# Reading a nanobody interface, mutation by mutation

The target is a DUF2249 domain-containing protein from Rhodospirillum rubrum: MDDDTSPDLDLRGLAPPAPMVAILTRIDEGRATAPFTVTLPHYPAPLFEELERRGWDADVLSVGLDGARLRLFPARRR

The binder is a nanobody that starts as: QVQLQESGGGLVQPGGSLTLSCAASGYTGGIDAMGWFRQAPGKENEGVAAIRNYKGRTTYADSVKGRFTISRDNAKDTVYLRMNSLKPEDTAIYYCASIIWNYETETSDWYWGQGTQVTVSS

Folding the sequences together gives this model.
């Protein structure tokens, strides 16, 4: 798949709040400019509003007791 | 204590339709997501459909896209799964589930119903 922004960025080894911080920092620092996929240890209910504030959106690809997988992408602003 | 009550299961012929409902009670604050999982004999539990509190966004398993529709009432304490074009392979126990975010631990708390049987057979 893709290089440094692998579509399956696996954050399940991280304790709270590190998974959400990692995602938002990547976006805030401009290191993420195209869609990417993340796997999180828990369904990240607070993340969606934070993405919206930054002009991003998410599709929830799967969710279960072992975590959640999302596709994150820049939202269309126009 | 959070409780989920499913209803609407039953026996239906192939090509038929059913609507499941799930009513939540006993929670404080908002429910962050609700949805349906199913387990068929000899198979693993599989996510079917979910609706997020955030903007009412929905997610579906590929196996049910175009046939199943999840929706929620205005009070956001009842979800429905409208199942059309049912196939024998949809036969399973369907479980309602809900997620409430725990701000203390920054993790998801899960709540489950007892399940309702859906059987698709001629």
């Amino acid at each position: 798949m893709d290089d440094d922004t692998s579509p399956d960025l696996d954050l399940r080894g991280l304790a709270p709040p590190a998974p959400m911080v990692a995602i938002l920092t990547r976006i805030d620092e401009g290191r993420a400019t195209a869609p990417f996929t993340v796997t999180l240890p828990h369904y990240p209910a607070p993340l969606f509003e934070e993405l919206e504030r930054r002009g991003w959106d998410a599709d929830v690809l799967s969710v279960g007791l072992d975590g959640a997988r999302l596709r994150l992408f820049p939202a269309r602003r126009r | 204590q959070v409780q989920l009550q499913e209803s609407g299961g039953g026996l239906v012929q192939p090509g038929g339709s059913l609507t499941l409902s799930c009513a939540a009670s006993g929670y404080t604050g908002g429910i962050d997501a609700m949805g349906w999982f199913r387990q068929a004999p000899g198979k693993e539990n599989e996510g079917v459909a979910a609706i997020r509190n955030y903007k009412g966004r929905t997610t579906y398993a590929d196996s049910v896209k175009g046939r199943f529709t999840i929706s929620r009432d205005n009070a956001k304490d009842t979800v429905y799964l409208r199942m059309n074009s049912l196939k024998p392979e949809d036969t399973a126990i369907y479980y309602c589930a809900s997620i409430i975010w725990n701000y203390e631990t920054e993790t998801s708390d899960w709540y489950w119903g007892q399940g309702t049987q859906v059987t698709v057979s001629s």

The site spans target loops around Tyr43 and Leu65, a helical stretch from Ala45 to Glu52, and a strand region from Asp57 to Val63. The binder's CDR1 sits by target Tyr43 and Ala45, CDR2 meets the helix and strand, and CDR3 spreads over the loops and the start of the helix.

Numbering is sequential along each chain and follows no antibody scheme. Below, residues belong to the binder unless marked as the target's. All structures and outcomes here are computed predictions, with no binding measured.

## 1. D32E

What does one extra methylene do at Asp32 in CDR1? Computed binding drops sharply. Asp32 rests against target Ala45, whereas the glutamate variant cannot be placed reliably on the target. Since the charge is the same, the likely problem is limited room for a longer side chain.

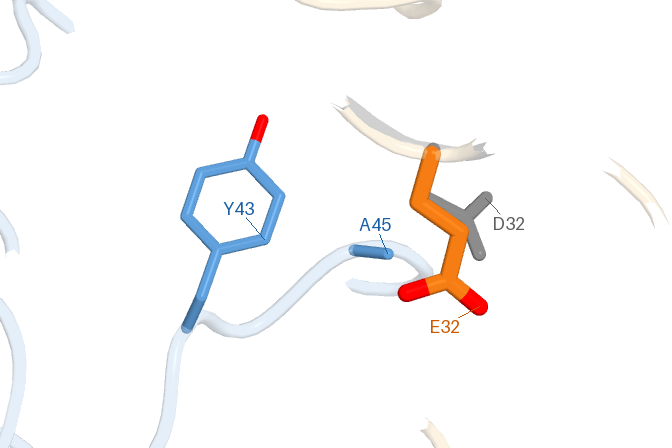
D32E laid onto the parent's pose near target Tyr43 and Ala45, with the old side chain gray, the new one orange and the target's residues blue. Each close-up shows one of several predicted models, with close polar atoms joined by dashes; the text goes by what most predictions agree on, which may be fewer bonds.

## 2. R52Y

How does tyrosine compare with Arg52 in CDR2? Predicted binding is improved, and this variant becomes the parent, the design that receives the next mutations. Arginine lies against target Tyr43, Phe48 and Val60 and hydrogen-bonds to the backbone of target Ala58. Tyrosine keeps target Tyr43 and Val60 and trades the rest for Val63. An uncharged side chain with a polar tip may suit this largely nonpolar patch better.

Its neighbors adjust too: Tyr54 moves its hydrogen bond from target Glu52 to Asp57, and Lys55 gains a salt bridge to that same aspartate.

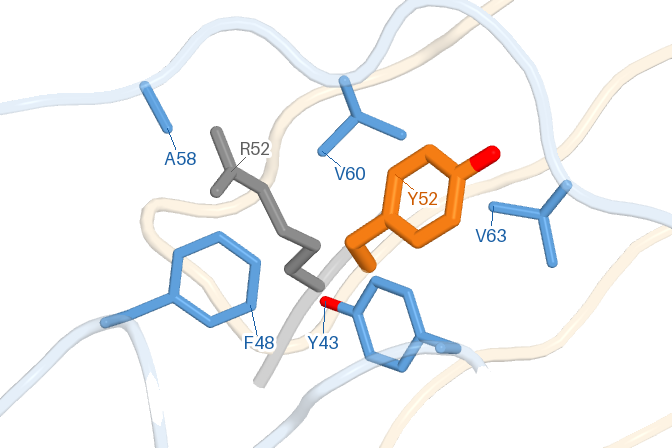
R52Y among target Tyr43, Phe48, Ala58, Val60 and Val63.

## 3. D32G and R57F

What happens with glycine at 32 and phenylalanine at 57 in CDR2? The variant is far inferior by the score and has no dependable pose. In the parent, Asp32 touches target Tyr43 and Ala45, while Arg57 pairs with target Asp57 and Asp59 and bonds to the Ala58 backbone. Removing either the small side chain or the positive charge could be responsible.

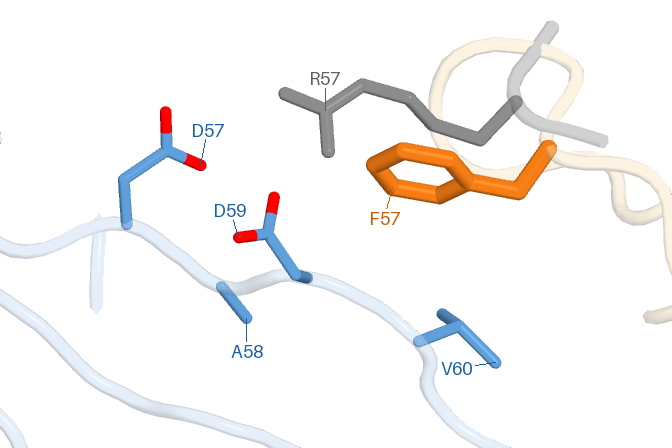
R57F beside target Asp57, Ala58, Asp59 and Val60.

## 4. A33L

Does it matter if Ala33 in CDR1 grows into leucine? Predicted binding is essentially unchanged, so the parent stays. Alanine has no lasting contact in the parent, and leucine reaches target Tyr43 and Val63. However, Asp32 loses target Tyr43 and Tyr52 loses target Val63, so the packing may simply be redistributed.

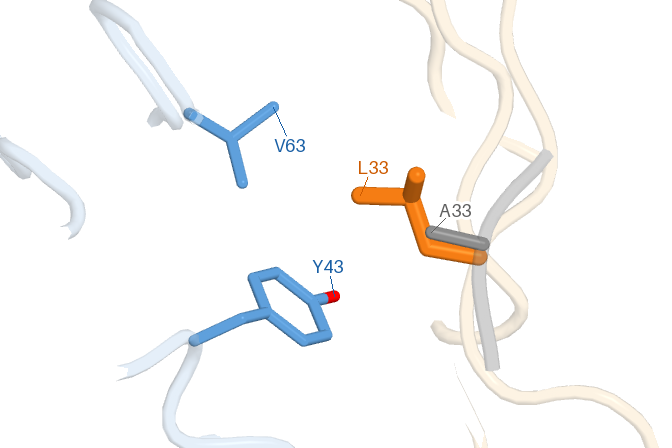
A33L with target Tyr43 and Val63.

## 5. Y52R, E106G and D109E

What if arginine returns to 52 while CDR3 takes E106G and D109E? The modelled interface deteriorates greatly. The binder shifts, and Arg52 meets target Phe48 and Val60 without tyrosine's hold on Tyr43 and Val63. Tyr54 and Lys55 both let go of target Asp57.

Gly106 only grazes target Pro16, where glutamate packed, and position 109 has no stable contact in either form. The result agrees with variant 2, although the CDR3 mutations may share the blame.

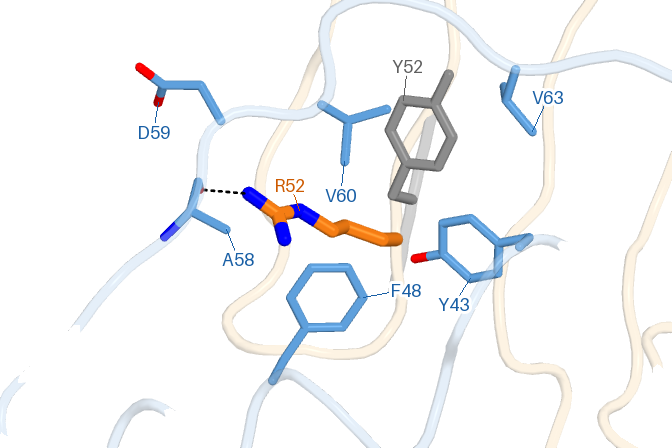
Y52R near target Tyr43, Phe48, Val60 and Val63.

## 6. R57M and W110S

How does the binder respond to methionine at 57 and serine at 110 in CDR3? Computed binding goes down. Methionine lies along target Asp59 and Val60 but cannot form arginine's salt bridges. Serine gives up the tryptophan's contacts with target Val63, Gly64 and Leu65. Charge pairing and hydrophobic cover disappear together, and either loss could matter.

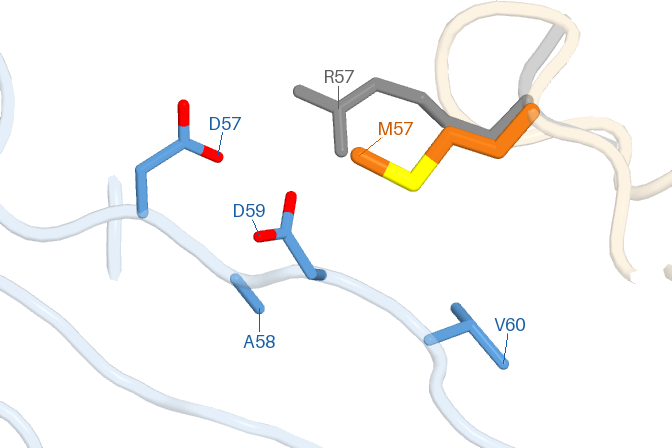
R57M along target Asp57, Ala58, Asp59 and Val60.

## 7. R57M and I99P

And if R57M is paired with I99P in CDR3? This pair is expected to reduce affinity severely. Met57 again lacks the salt bridges, while Pro99 touches target Tyr43 as isoleucine does. The contacts alone do not explain so large a drop. Proline may strain the backbone at the base of CDR3, but it is not tested alone.

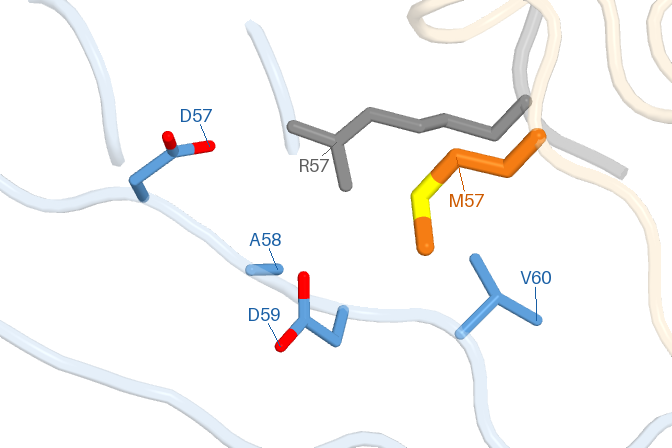
R57M in this variant, with target Asp57, Ala58, Asp59 and Val60.

## 8. Y52D, Y54K and I99L

What comes of placing aspartate at 52, lysine at 54 and leucine at 99? Predicted binding is greatly reduced, and no convincing complex emerges. The parent's Tyr52 and Ile99 both contact target Tyr43, and Tyr54 leans on target Phe48. Replacing two rings with charges beside these aromatic residues is plausibly costly, though leucine's different branching may contribute.

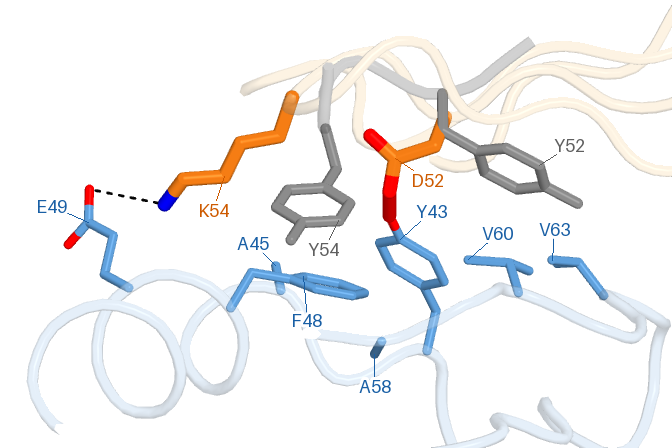
Y54K and Y52D near target Tyr43, Phe48, Glu49 and Val60.

## 9. R57K

How does lysine fare in place of Arg57? Computed binding holds about level, and the parent keeps arginine. Lysine retains the bond to the target's Ala58 backbone and the salt bridge to target Asp59, but misses target Asp57. This suggests that a positive group here need not reach both acids.

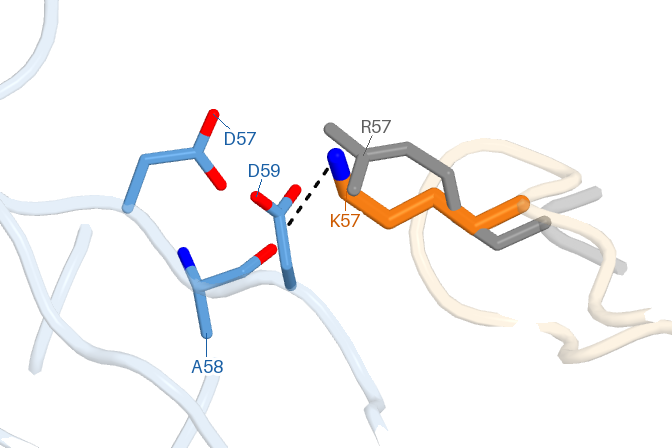
R57K facing target Asp57, Ala58 and Asp59.

## 10. I99W and S108Q

What do two larger CDR3 side chains, Trp99 and Gln108, bring? By the score, the variant is far inferior, and its placement is uncertain. In the parent, Ile99 sits against target Tyr43 and Ser108 hydrogen-bonds to that residue's backbone. Extra bulk at either position may crowd this close approach.

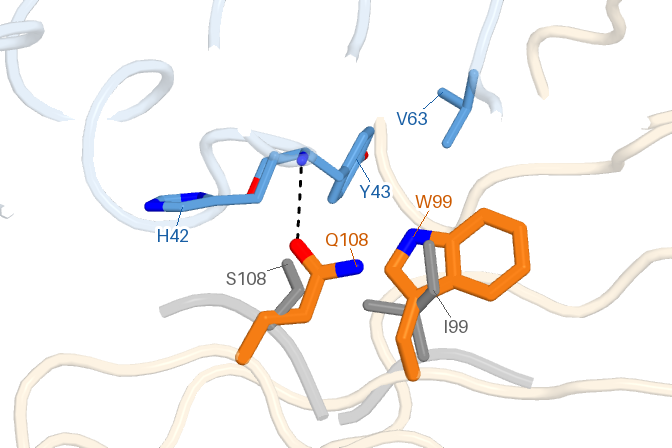
S108Q and I99W around target His42, Tyr43 and Val63.

## 11. Y52L and Y54H

What follows when Tyr52 becomes leucine and Tyr54 becomes histidine? Predicted binding is reduced. Leucine keeps target Tyr43 and Val60 but not Val63, and Asp32 slips off target Tyr43. Histidine preserves both the contact with target Phe48 and the hydrogen bond to target Asp57. The visible losses are in packing, but the two mutations cannot be separated.

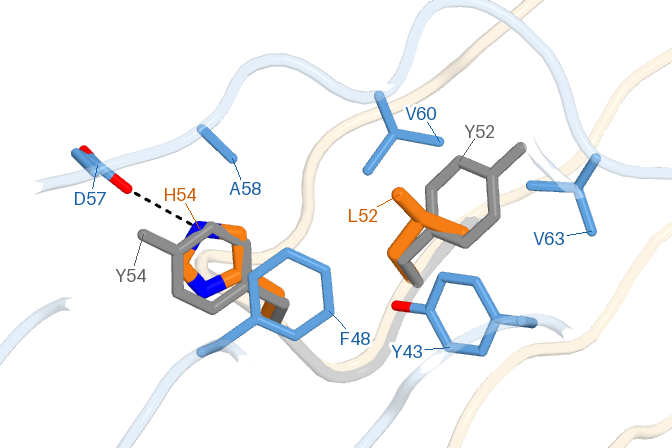
Y54H and Y52L with target Tyr43, Phe48, Asp57, Val60 and Val63.

## 12. D32V and Y52W

How do valine at 32 and tryptophan at 52 work together? Computed binding falls steeply, leaving no trustworthy pose to inspect. Both parent residues border target Tyr43, where a branched valine or a broad indole might fit poorly.

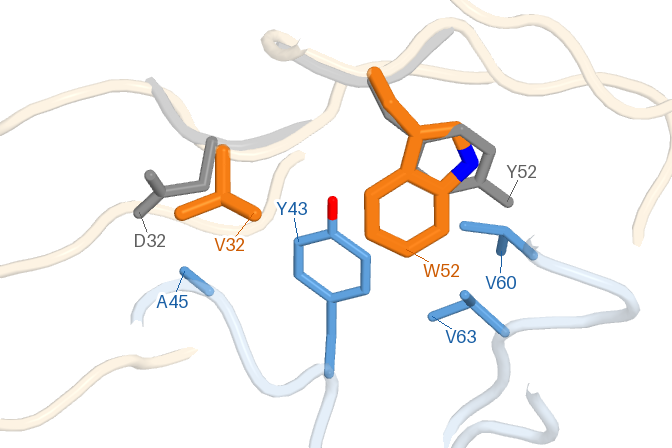
Y52W and D32V laid onto the parent's pose by target Tyr43, Ala45, Val60 and Val63.

## 13. T107I and S108L

What if Thr107 and Ser108 in CDR3 become isoleucine and leucine? The modelled interface deteriorates badly, and the binder finds no settled position. In the parent, Thr107 touches target His42 and Ser108 bonds to the backbone of target Tyr43. Both mutations remove a hydroxyl and add bulk, so this stretch may need small polar residues, as variant 10 also suggests.

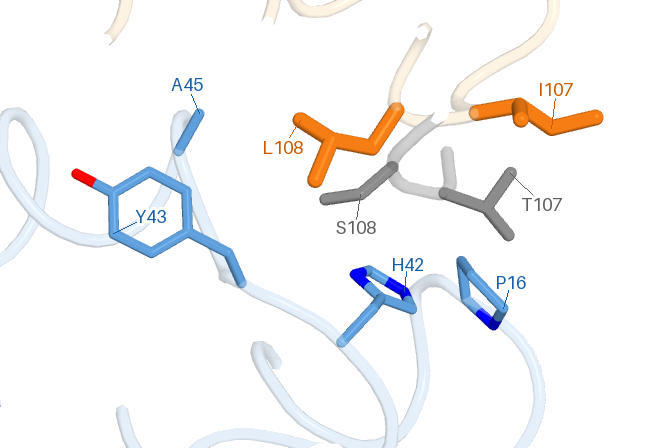
S108L and T107I near target Pro16, His42, Tyr43 and Ala45.

## 14. K55H

What is the effect of histidine in place of Lys55 in CDR2? Expected affinity stays about the same, and the mutation is not kept. The salt bridge to target Asp57 disappears with nothing steady to replace it. That bridge probably adds little, perhaps because Arg57 already pairs with the same acid.

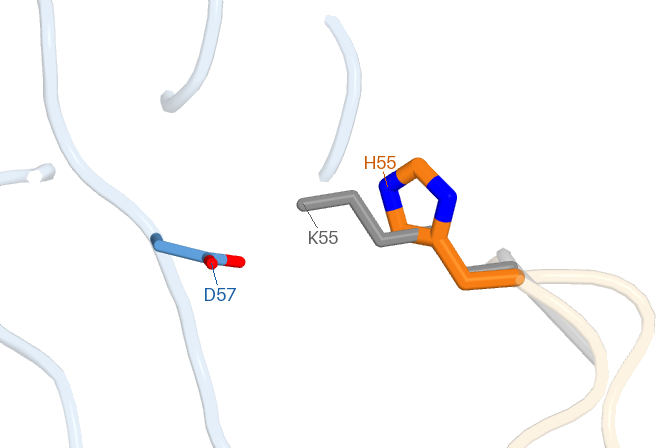
K55H and target Asp57.

## 15. Y52F and R57Y

Where do phenylalanine at 52 and tyrosine at 57 leave the design? It is inferior to the parent by the score. Phe52 keeps target Tyr43, Val60 and Val63. Tyr57 still bonds to the target's Ala58 backbone, but offers only a hydrogen bond to target Asp59 in place of the salt bridges. The missing charge at 57 or the missing hydroxyl at 52 could account for the decline.

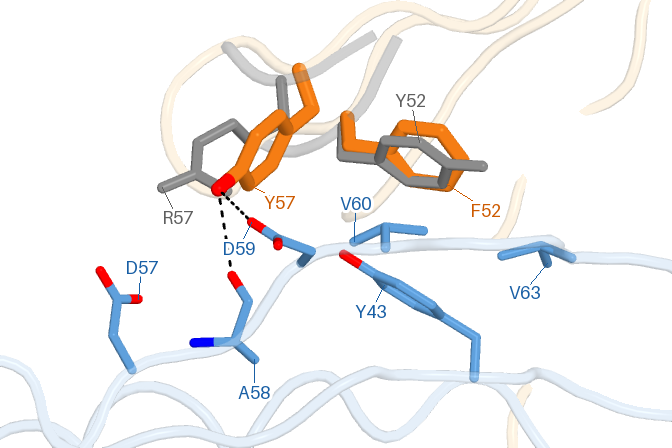
Y52F and R57Y against target Tyr43, Asp57, Ala58, Asp59, Val60 and Val63.

## 16. G29Q, A33L and E106M

What results from glutamine at 29 and leucine at 33 in CDR1, plus methionine at 106? The combination is expected to enhance affinity, and it becomes the parent. Gln29 makes no lasting contact, and Leu33 again reaches target Tyr43 and Val63. Met106 only brushes target Pro16 and Met20, but it removes a charge beside these nonpolar residues.

Elsewhere, Trp101 gains target Met20, Tyr52 exchanges target Val63 for Phe48, and Thr59 bonds to the target's Val60 backbone, while Tyr54 loses its bond to target Asp57. Since A33L alone is neutral, the gain seems to need at least one of its companions.

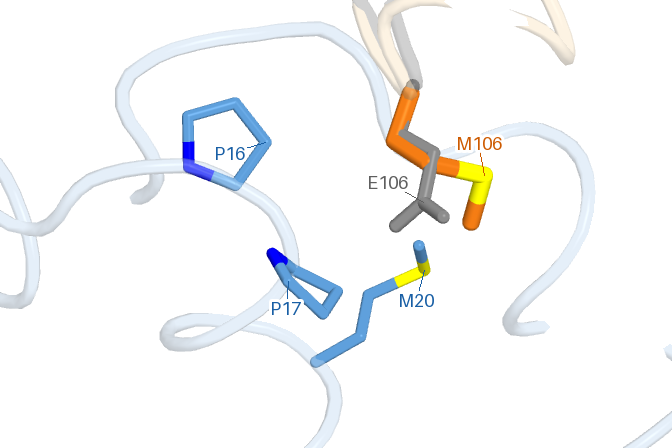
E106M beside target Pro16, Pro17 and Met20.

## 17. Q29S and Y52Q

How does this parent take serine at 29 and glutamine at 52? Computed binding goes up, and both mutations are kept. Position 29 still has no regular partner. Gln52 gives up tyrosine's contacts with target Phe48 and Val60, but stays against target Tyr43 and now hydrogen-bonds to it. Tyr54 also regains target Glu49. The new hydrogen bond may outweigh the lost packing, although Ser29 could act indirectly through the shape of CDR1.

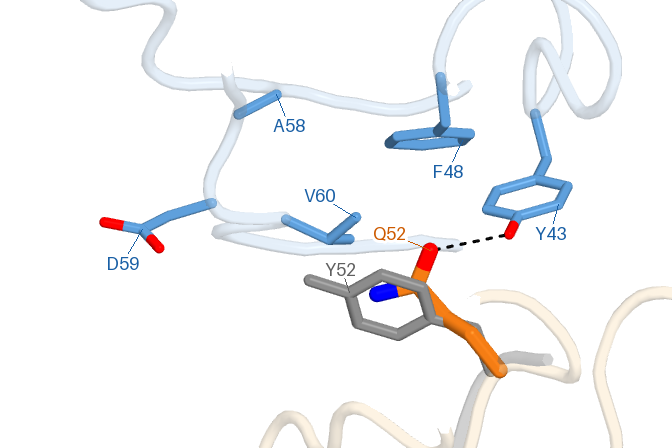
Y52Q among target Tyr43, Phe48, Ala58, Asp59 and Val60.

## The resulting design

Variant 17 is the best overall: QVQLQESGGGLVQPGGSLTLSCAASGYTSGIDLMGWFRQAPGKENEGVAAIQNYKGRTTYADSVKGRFTISRDNAKDTVYLRMNSLKPEDTAIYYCASIIWNYETMTSDWYWGQGTQVTVSS

It differs from the start by G29S, A33L, R52Q and E106M. Its predicted binding is greatly improved over the starting design, and its interface is modelled with confidence.

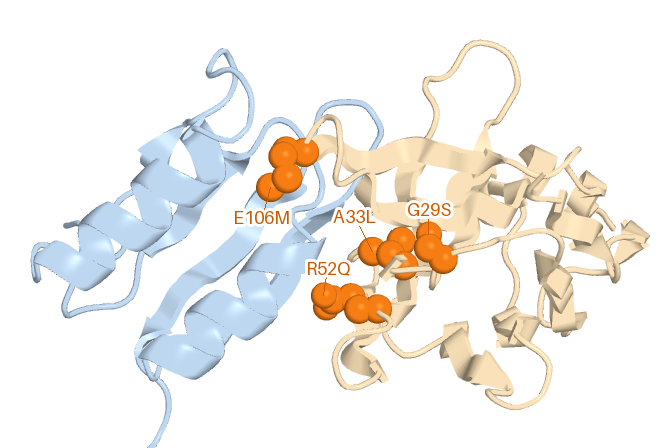
The whole final complex, with the target pale blue, the binder pale orange and the side chains that differ from the start as orange spheres.

## What this target wants

The predictions favor a close fit around target Tyr43: aliphatic side chains at 33 and 99, a neutral hydrogen-bonding residue such as glutamine at 52, and serine at 108 to meet the backbone. Along the target's acidic strand they favor arginine or lysine at 57, with Thr59 bonding to the backbone of target Val60. Tyr54 covers target Phe48, while position 55 tolerates histidine.

Large aromatic residues complete the modelled interface. Trp101 lies over target Met20 and Pro44 to Pro46, Tyr103 meets target Pro46, Trp110 covers target Val63 to Leu65, and Trp112 adds to target Leu65. Of these, only Trp110 is ever mutated, so the case for them rests mainly on their contacts.

The predictions disfavor lengthening Asp32 to glutamate. With less certainty, because the mutations come in combinations, they also disfavor a charge at 52, loss of the positive charge at 57, proline or tryptophan at 99, extra bulk at 107 and 108, and a small residue at 110.